# Design review: a helical minibinder against an HNH endonuclease

The target was an HNH endonuclease, or possibly one domain of it.

Target sequence: MTALTFFDTISCIEIKEIQMEKYNVKLMNNEKGYLNSFKNELGEKFLFLGFKEERNNFKSEFTKEEIKAIDERYLEFIEEI

Starting binder, 72 residues: NSLPASLSIEGVELLARLAEAAKTSEEKAEVIVMFITFLLVAKRRGASDEVINLAQEKQDKLVDKLLAEQQQ

A model of the two together, with the target as the first chain:
Amino acid sequence: MTALTFFDTISCIEIKEIQMEKYNVKLMNNEKGYLNSFKNELGEKFLFLGFKEERNNFKSEFTKEEIKAIDERYLEFIEEI
Amino acid sequence: NSLPASLSIEGVELLARLAEAAKTSEEKAEVIVMFITFLLVAKRRGASDEVINLAQEKQDKLVDKLLAEQQQ
């Protein structure tokens, strides 16, 4: 591994770690205002507004990449965990 | 005050009728997304708490039906 390859590897790790940070998406100012998703046994995904905490296989924490793929407008409503 | 007519109780009732007509889980999921979009836009445009709360109540009930179907 050359020094140049080492720096490229380090940069790639930093980018991936930033992209893996998780956020809540608070669309409404109440306890059921958080973006949630559910994936059924067939692999189908369903979006809904629900609680902040993950429960019953509901996903409520998302990376910015995941949020952008759902709807870019939701990036305005992210909250750090 | 100068909200589009669709961002009103009548708009919520239209979405509720679509929810009642939705037969499959996929159709229900589509209407849930319509409710989410309605809520986002309605909040940004300053819709009343009455409109917001009713739309969210309807969305929540449709979510309950969809999730119940997934557990049969």

The target's site centered on strands carrying Phe38, Phe46, Leu47, Phe48 and Leu49, bordered by a loop with Leu27, Met28, Asn30 and Lys32 and a helical patch with Arg73, Tyr74, Glu76 and Phe77. The binder met it with helices 3 and 4.

All structures and binding outcomes here came from computation, and none was measured. Each trial mutated the working design, the best binder so far, and was compared with it.

## The central strands and Met28

Trial 1 made Ile36Val/Leu66Trp. Binder Ile36 had rested on target Leu47, Phe48 and Leu49, and binder Leu66 on target Phe46. Predicted affinity was greatly diminished. No reliable pose emerged, so contacts could not explain the loss or assign it to either mutation.

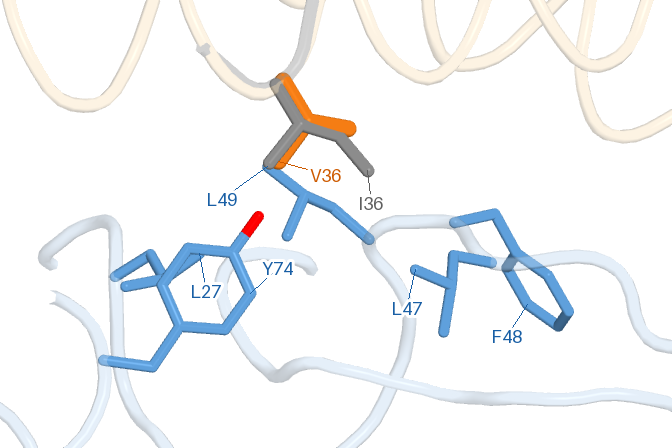
Ile36Val overlaid on the earlier pose near target Leu47, Phe48 and Leu49, with the old side chain gray, the new orange and target residues blue. Throughout, dashed lines are the polar contacts of just the one model drawn; the text goes by what most predictions agree on, which may be fewer bonds.

Trial 2, Ser6Asp/Glu10Gly/Val33Ala, changed three residues with no lasting target contact. Predicted affinity rose sharply, and this became the working design. The replacements also stayed off the target, but binder Leu40 reached target Leu27 and binder Gln56 reached target Met28. The helices may have settled differently, though no single mutation could be credited.

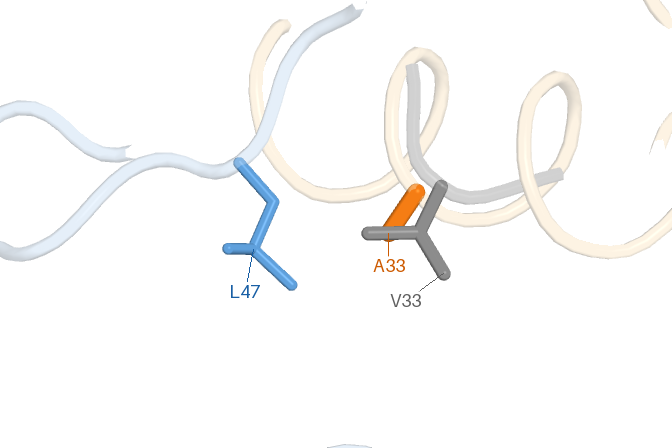
Val33Ala beside target Leu47.

Trial 3 made Ile52Leu at a helix 4 contact with target Met28. With it in place, modelled binding was stronger, and it was carried forward. Leucine still met Met28, and binder Asp60 gained a salt bridge to target Lys32, although binder Leu39 and Lys43 left Met28. The different branching perhaps seated the helix better against the loop.

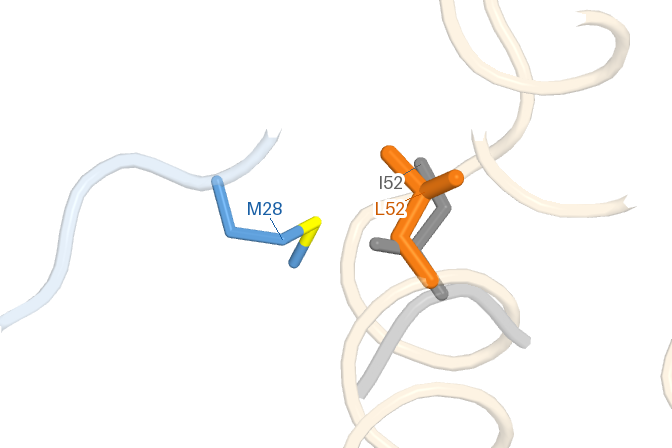
Ile52Leu beside target Met28.

Trial 4 combined Ile36Phe/Val41Gln/Gln70Phe. Ile36 had touched target Leu47, Phe48 and Tyr74, Val41 had grazed target Arg73, and Gln70 had lain against target Phe38 and Phe46 while hydrogen-bonding to Asn40. Modeling suggested that the binder lost much of its affinity. Its placement was uncertain; crowding at position 36 was one possible cause.

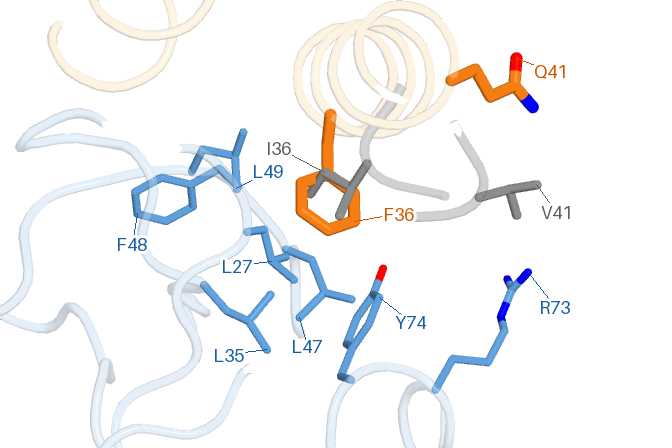
Ile36Phe/Val41Gln with target Leu47, Phe48, Arg73 and Tyr74.

Trial 5, Leu39Arg, replaced a side chain resting on target Leu27. It seemed to hurt predicted binding badly. No dependable pose remained, plausibly because a long, charged residue suited this nonpolar spot poorly.

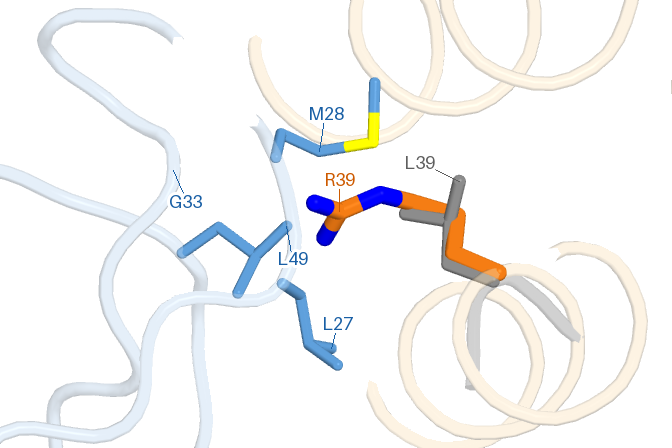
Leu39Arg overlaid on the earlier pose near target Leu27, Met28 and Leu49.

## The strands facing helix 4

Trial 6 made Gln59Trp. The glutamine had touched target Leu49 and hydrogen-bonded to its backbone. Computed affinity ended far below that of the working design. The binder could not be placed reliably, suggesting that a bulky ring could not replace the amide's backbone bond.

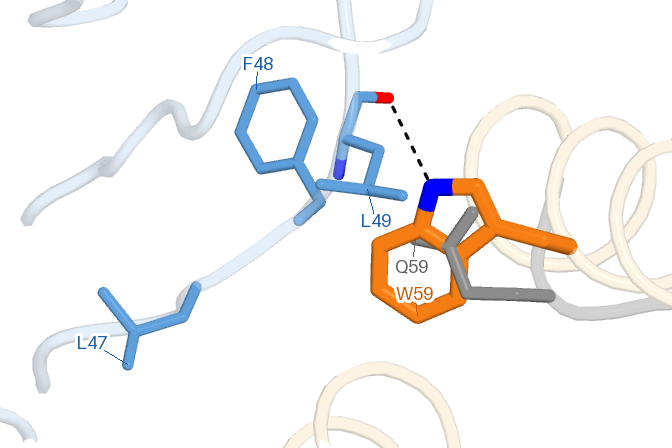
Gln59Trp with target Leu47, Phe48 and Leu49.

Trial 7, Val41Asp/Gln70Ile, altered the light contact with target Arg73 and the contacts with target Phe38, Asn40 and Phe46. Predicted affinity held steady, and the pair was not kept. Asp41 formed a salt bridge with Arg73, while Ile70 retained only Phe38. Gain and loss may have cancelled, or both may have mattered little.

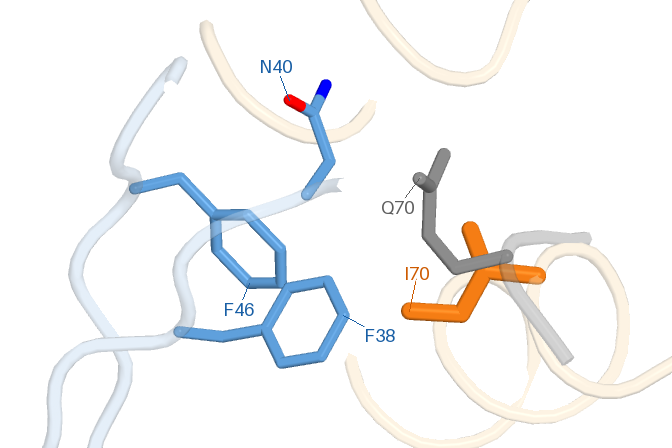
Gln70Ile with target Phe38, Asn40 and Phe46.

Trial 8 made Gln59Thr/Leu67Glu, changing the binder's partners for target Leu49 and Phe58, respectively. With both in place, modelled binding was much weaker. No convincing pose was found. Threonine was probably too short to reach the Leu49 backbone, but its effect was not separated from the new charge.

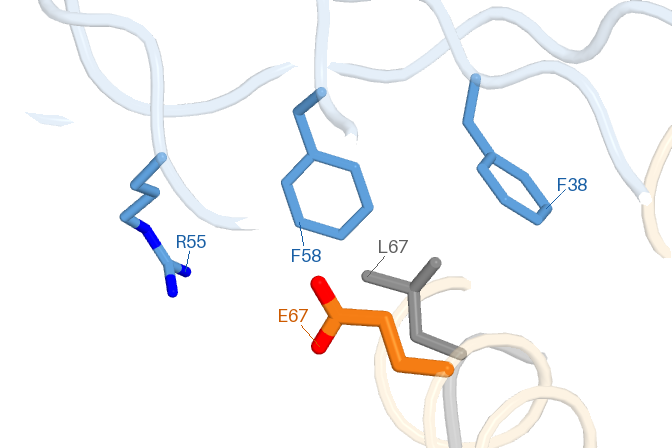
Leu67Glu with target Phe38, Arg55 and Phe58.

## The helical patch and neighboring loop

Trial 9 made Ile32Phe/Leu40Gly. Ile32 had touched target Phe48, and Leu40 had nestled among target Leu27, Arg73, Tyr74 and Phe77. Modeling suggested a large loss of affinity. The binder shifted, with Phe32 meeting target Phe46 and Phe48 and Gly40 only brushing Tyr74. Emptying the leucine's niche, with a residue that also destabilizes helices, likely outweighed the added contacts.

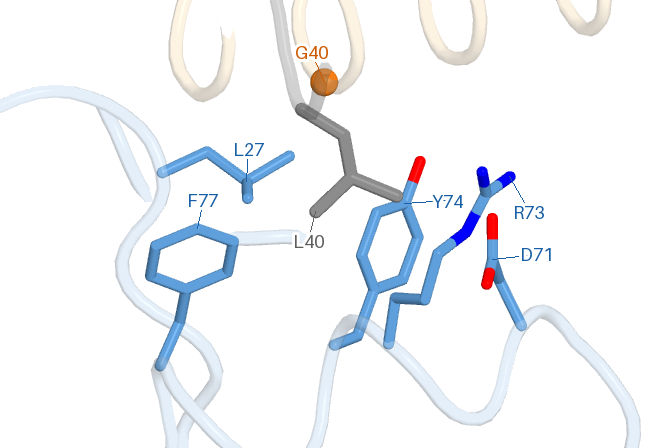
Leu40Gly with target Leu27, Arg73, Tyr74 and Phe77.

Trial 10 made Arg44Pro/Leu52Phe. Arg44 had lain against target Arg73 and Phe77 and formed a salt bridge with Glu76; Leu52 had touched target Met28. The pair appeared to damage predicted binding severely. Phe52 still met Met28, but Pro44 had no stable contact. Proline may also have distorted helix 3.

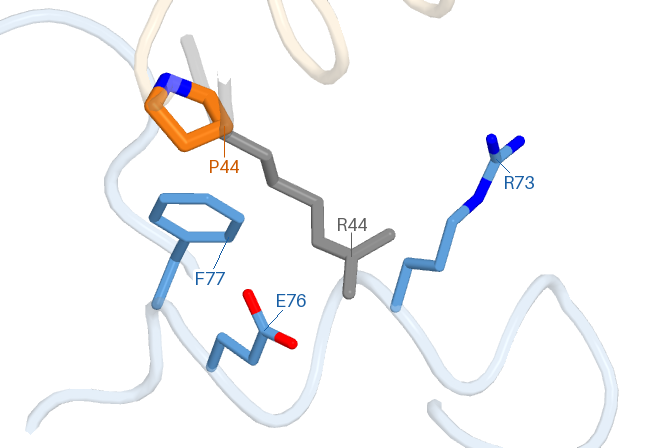
Arg44Pro with target Arg73, Glu76 and Phe77.

Trial 11, Leu39Gln, returned to the contact with target Leu27. Expected affinity was greatly reduced, and no reliable pose emerged. Since neutral glutamine fared like arginine, loss of hydrophobic character explained both better than charge alone.

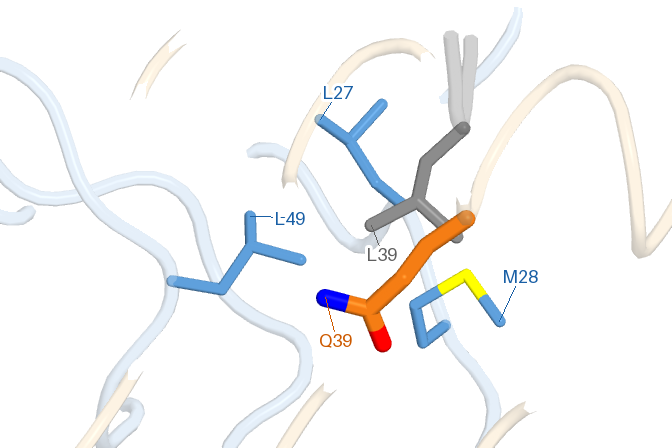
Leu39Gln with target Leu27, Met28 and Leu49.

Trial 12 combined Ala29Val/Leu40Trp/Gln56Val. Ala29 had touched target Phe46, Leu40 had filled its niche, and Gln56 had touched target Met28 and hydrogen-bonded to Asn30 and the Lys32 backbone. Predicted affinity fell steeply. Val29 kept Phe46, Trp40 held the helical patch but lost target Leu27, and Val56 made neither hydrogen bond. Either of the latter mutations could have been responsible.

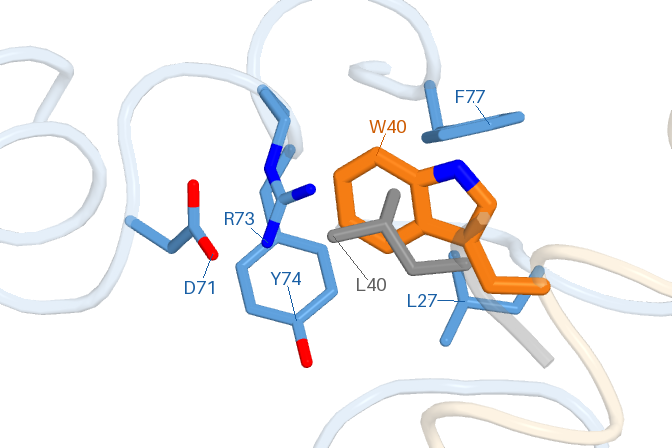
Leu40Trp with target Leu27, Arg73, Tyr74 and Phe77.

Trial 13, Arg44Asp/Gln56Glu/Gln70Asp, changed the polar partners of target Glu76, the Asn30 loop and Asn40. With these in place, computed binding was far weaker. Asp44 sat near the like-charged Glu76, Glu56 kept target Met28 without the loop hydrogen bonds, and Asp70 only skimmed the surface. Repulsion and lost hydrogen-bond donors probably both contributed.

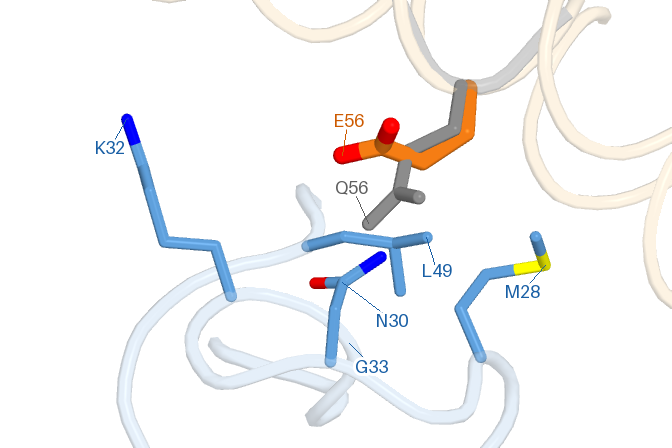
Gln56Glu with target Met28, Asn30 and Lys32.

Trial 14 made Glu13Leu/Arg44Thr/Leu66Trp. Glu13 had lacked a steady partner, Arg44 had paired with target Glu76, and Leu66 had touched target Phe46. Modeling suggested that the binder retained its affinity, and the working design stayed unchanged. Leu13 remained off the target, Thr44 lost the salt bridge, and Trp66 spread across target Phe38, Phe46 and Phe48. Broader aromatic packing may have offset the lost bridge.

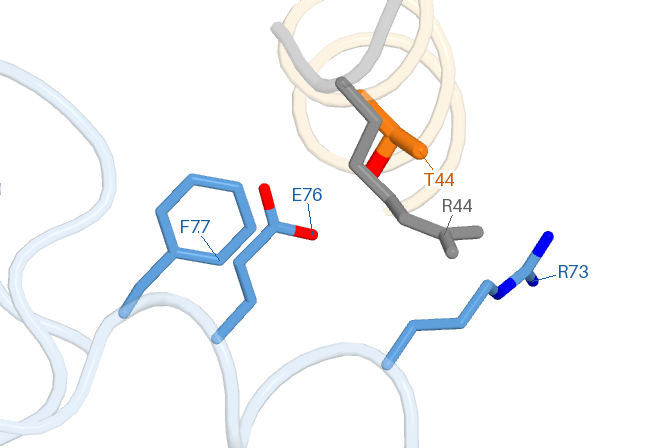
Arg44Thr with target Arg73, Glu76 and Phe77.

## The hydrophobic center and its rim

Trial 15, Gln59Met/Leu67Lys, again changed the residues meeting the target's Leu49 backbone and Phe58. It seemed to hurt predicted binding greatly. The pose was unresolved, but methionine lacks glutamine's amide, consistent with a need for that group at position 59.

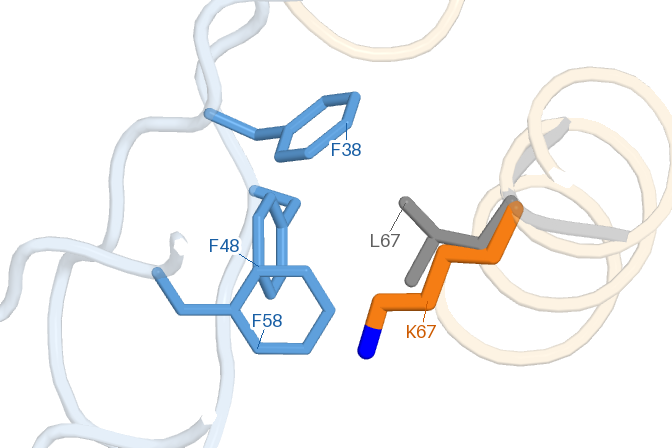
Leu67Lys overlaid on the earlier pose near target Phe38, Phe48 and Phe58.

Trial 16 made Ile36Val/Leu52Lys. Ile36 had contacted target Leu47, Phe48 and Tyr74, and Leu52 target Met28. Predicted affinity improved, and both mutations entered the working design. Val36 met target Phe48, Leu49 and Tyr74, while Lys52 kept Met28, presumably through its aliphatic stem. Binder Leu39 reached target Leu49, and binder Lys43 hydrogen-bonded to the target's Lys26 backbone, although the salt bridge to target Lys32 disappeared. Neither mutation was isolated, and the contrast with trial 1 suggested that valine's effect depended on the surrounding sequence.

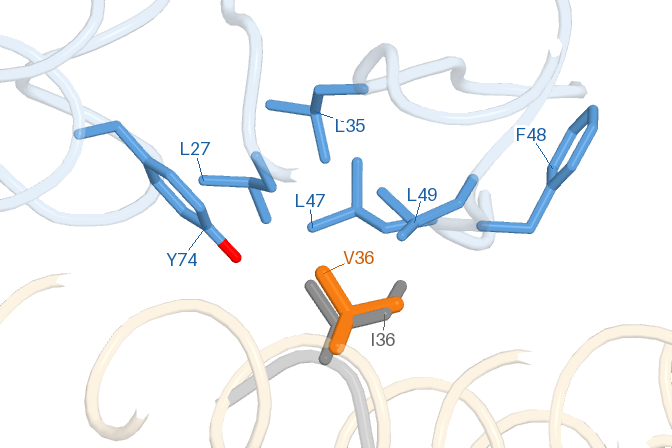
Ile36Val with target Phe48, Leu49 and Tyr74.

Trial 17, Val36Ser, changed the residue now lying against target Phe48, Leu49 and Tyr74. Modelled affinity dropped sharply. No trustworthy pose remained, probably because a small, polar side chain filled this hydrophobic center poorly.

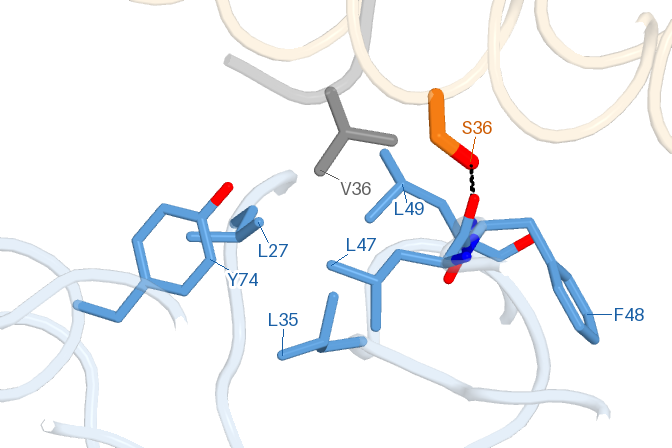
Val36Ser with target Phe48, Leu49 and Tyr74.

Trial 18 combined Glu26Lys/Val36Phe/Lys43Ile. Glu26 had sat near target Glu44, Val36 in the center, and Lys43 against target Leu27, Phe77 and the Lys26 backbone. With these in place, predicted binding was much weaker. The binder's new Lys26 found no stable partner, and Ile43 lost the backbone bond. Phe36 touched more of the target, including Leu27 and Leu35, but binder Leu40 lost target Leu27, Arg73 and Phe77. The ring may have wedged helix 3 away from the helical patch.

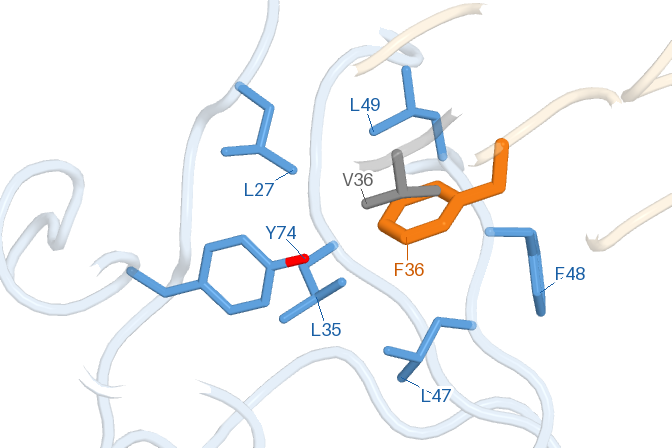
Val36Phe with target Leu27, Leu35, Leu47, Phe48 and Leu49.

Trial 19 made Leu67Glu alone, where leucine had touched target Phe38 and Phe58. It seemed neutral for predicted binding and was not kept. Glu67 only grazed Phe58, and binder Leu66 lost target Phe46. This tolerance pointed to position 59 as the likelier cause in trials 8 and 15, though the working design had since changed.

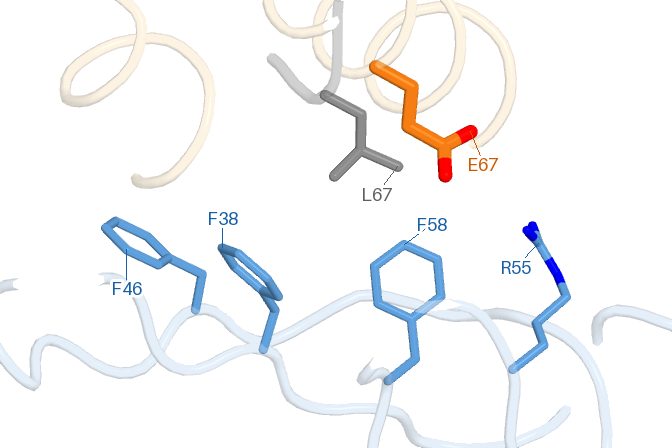
Leu67Glu with target Phe38, Phe46 and Phe58.

## The whole interface

The best design came from trial 16. It carried Ser6Asp/Glu10Gly/Val33Ala/Ile36Val/Ile52Lys, had a confidently modelled interface, and was predicted to bind far better than the start.

Final sequence: NSLPADLSIGGVELLARLAEAAKTSEEKAEVIAMFVTFLLVAKRRGASDEVKNLAQEKQDKLVDKLLAEQQQ

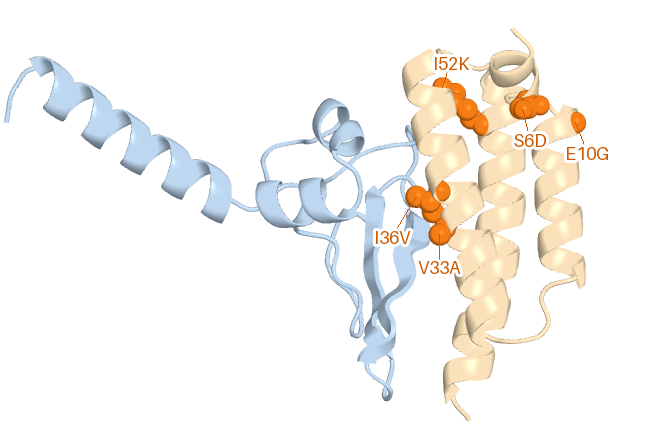
The final complex, with the target pale blue, the binder pale orange and side chains differing from the start as orange spheres.

The predictions favored an aliphatic ridge on binder helix 3: valine or isoleucine at 36 over the strands, leucine at 39 beside it, and leucine at 40 between target Leu27 and the helical patch. On helix 4, they favored Gln59 bonding to the target's Leu49 backbone. Binder Gln56 and Lys43 appeared to anchor the target loop, although both were changed only in combinations.

Binder positions 41, 44, 52, 66, 67 and 70 each accepted at least one substitution, and the largest predicted gain came from residues outside the interface. The predictions argued against polar residues at 36 or 39 and against replacing Gln59. Less directly, they disfavored phenylalanine at 36, glycine or tryptophan at 40, and proline or aspartate at 44, opposite target Glu76.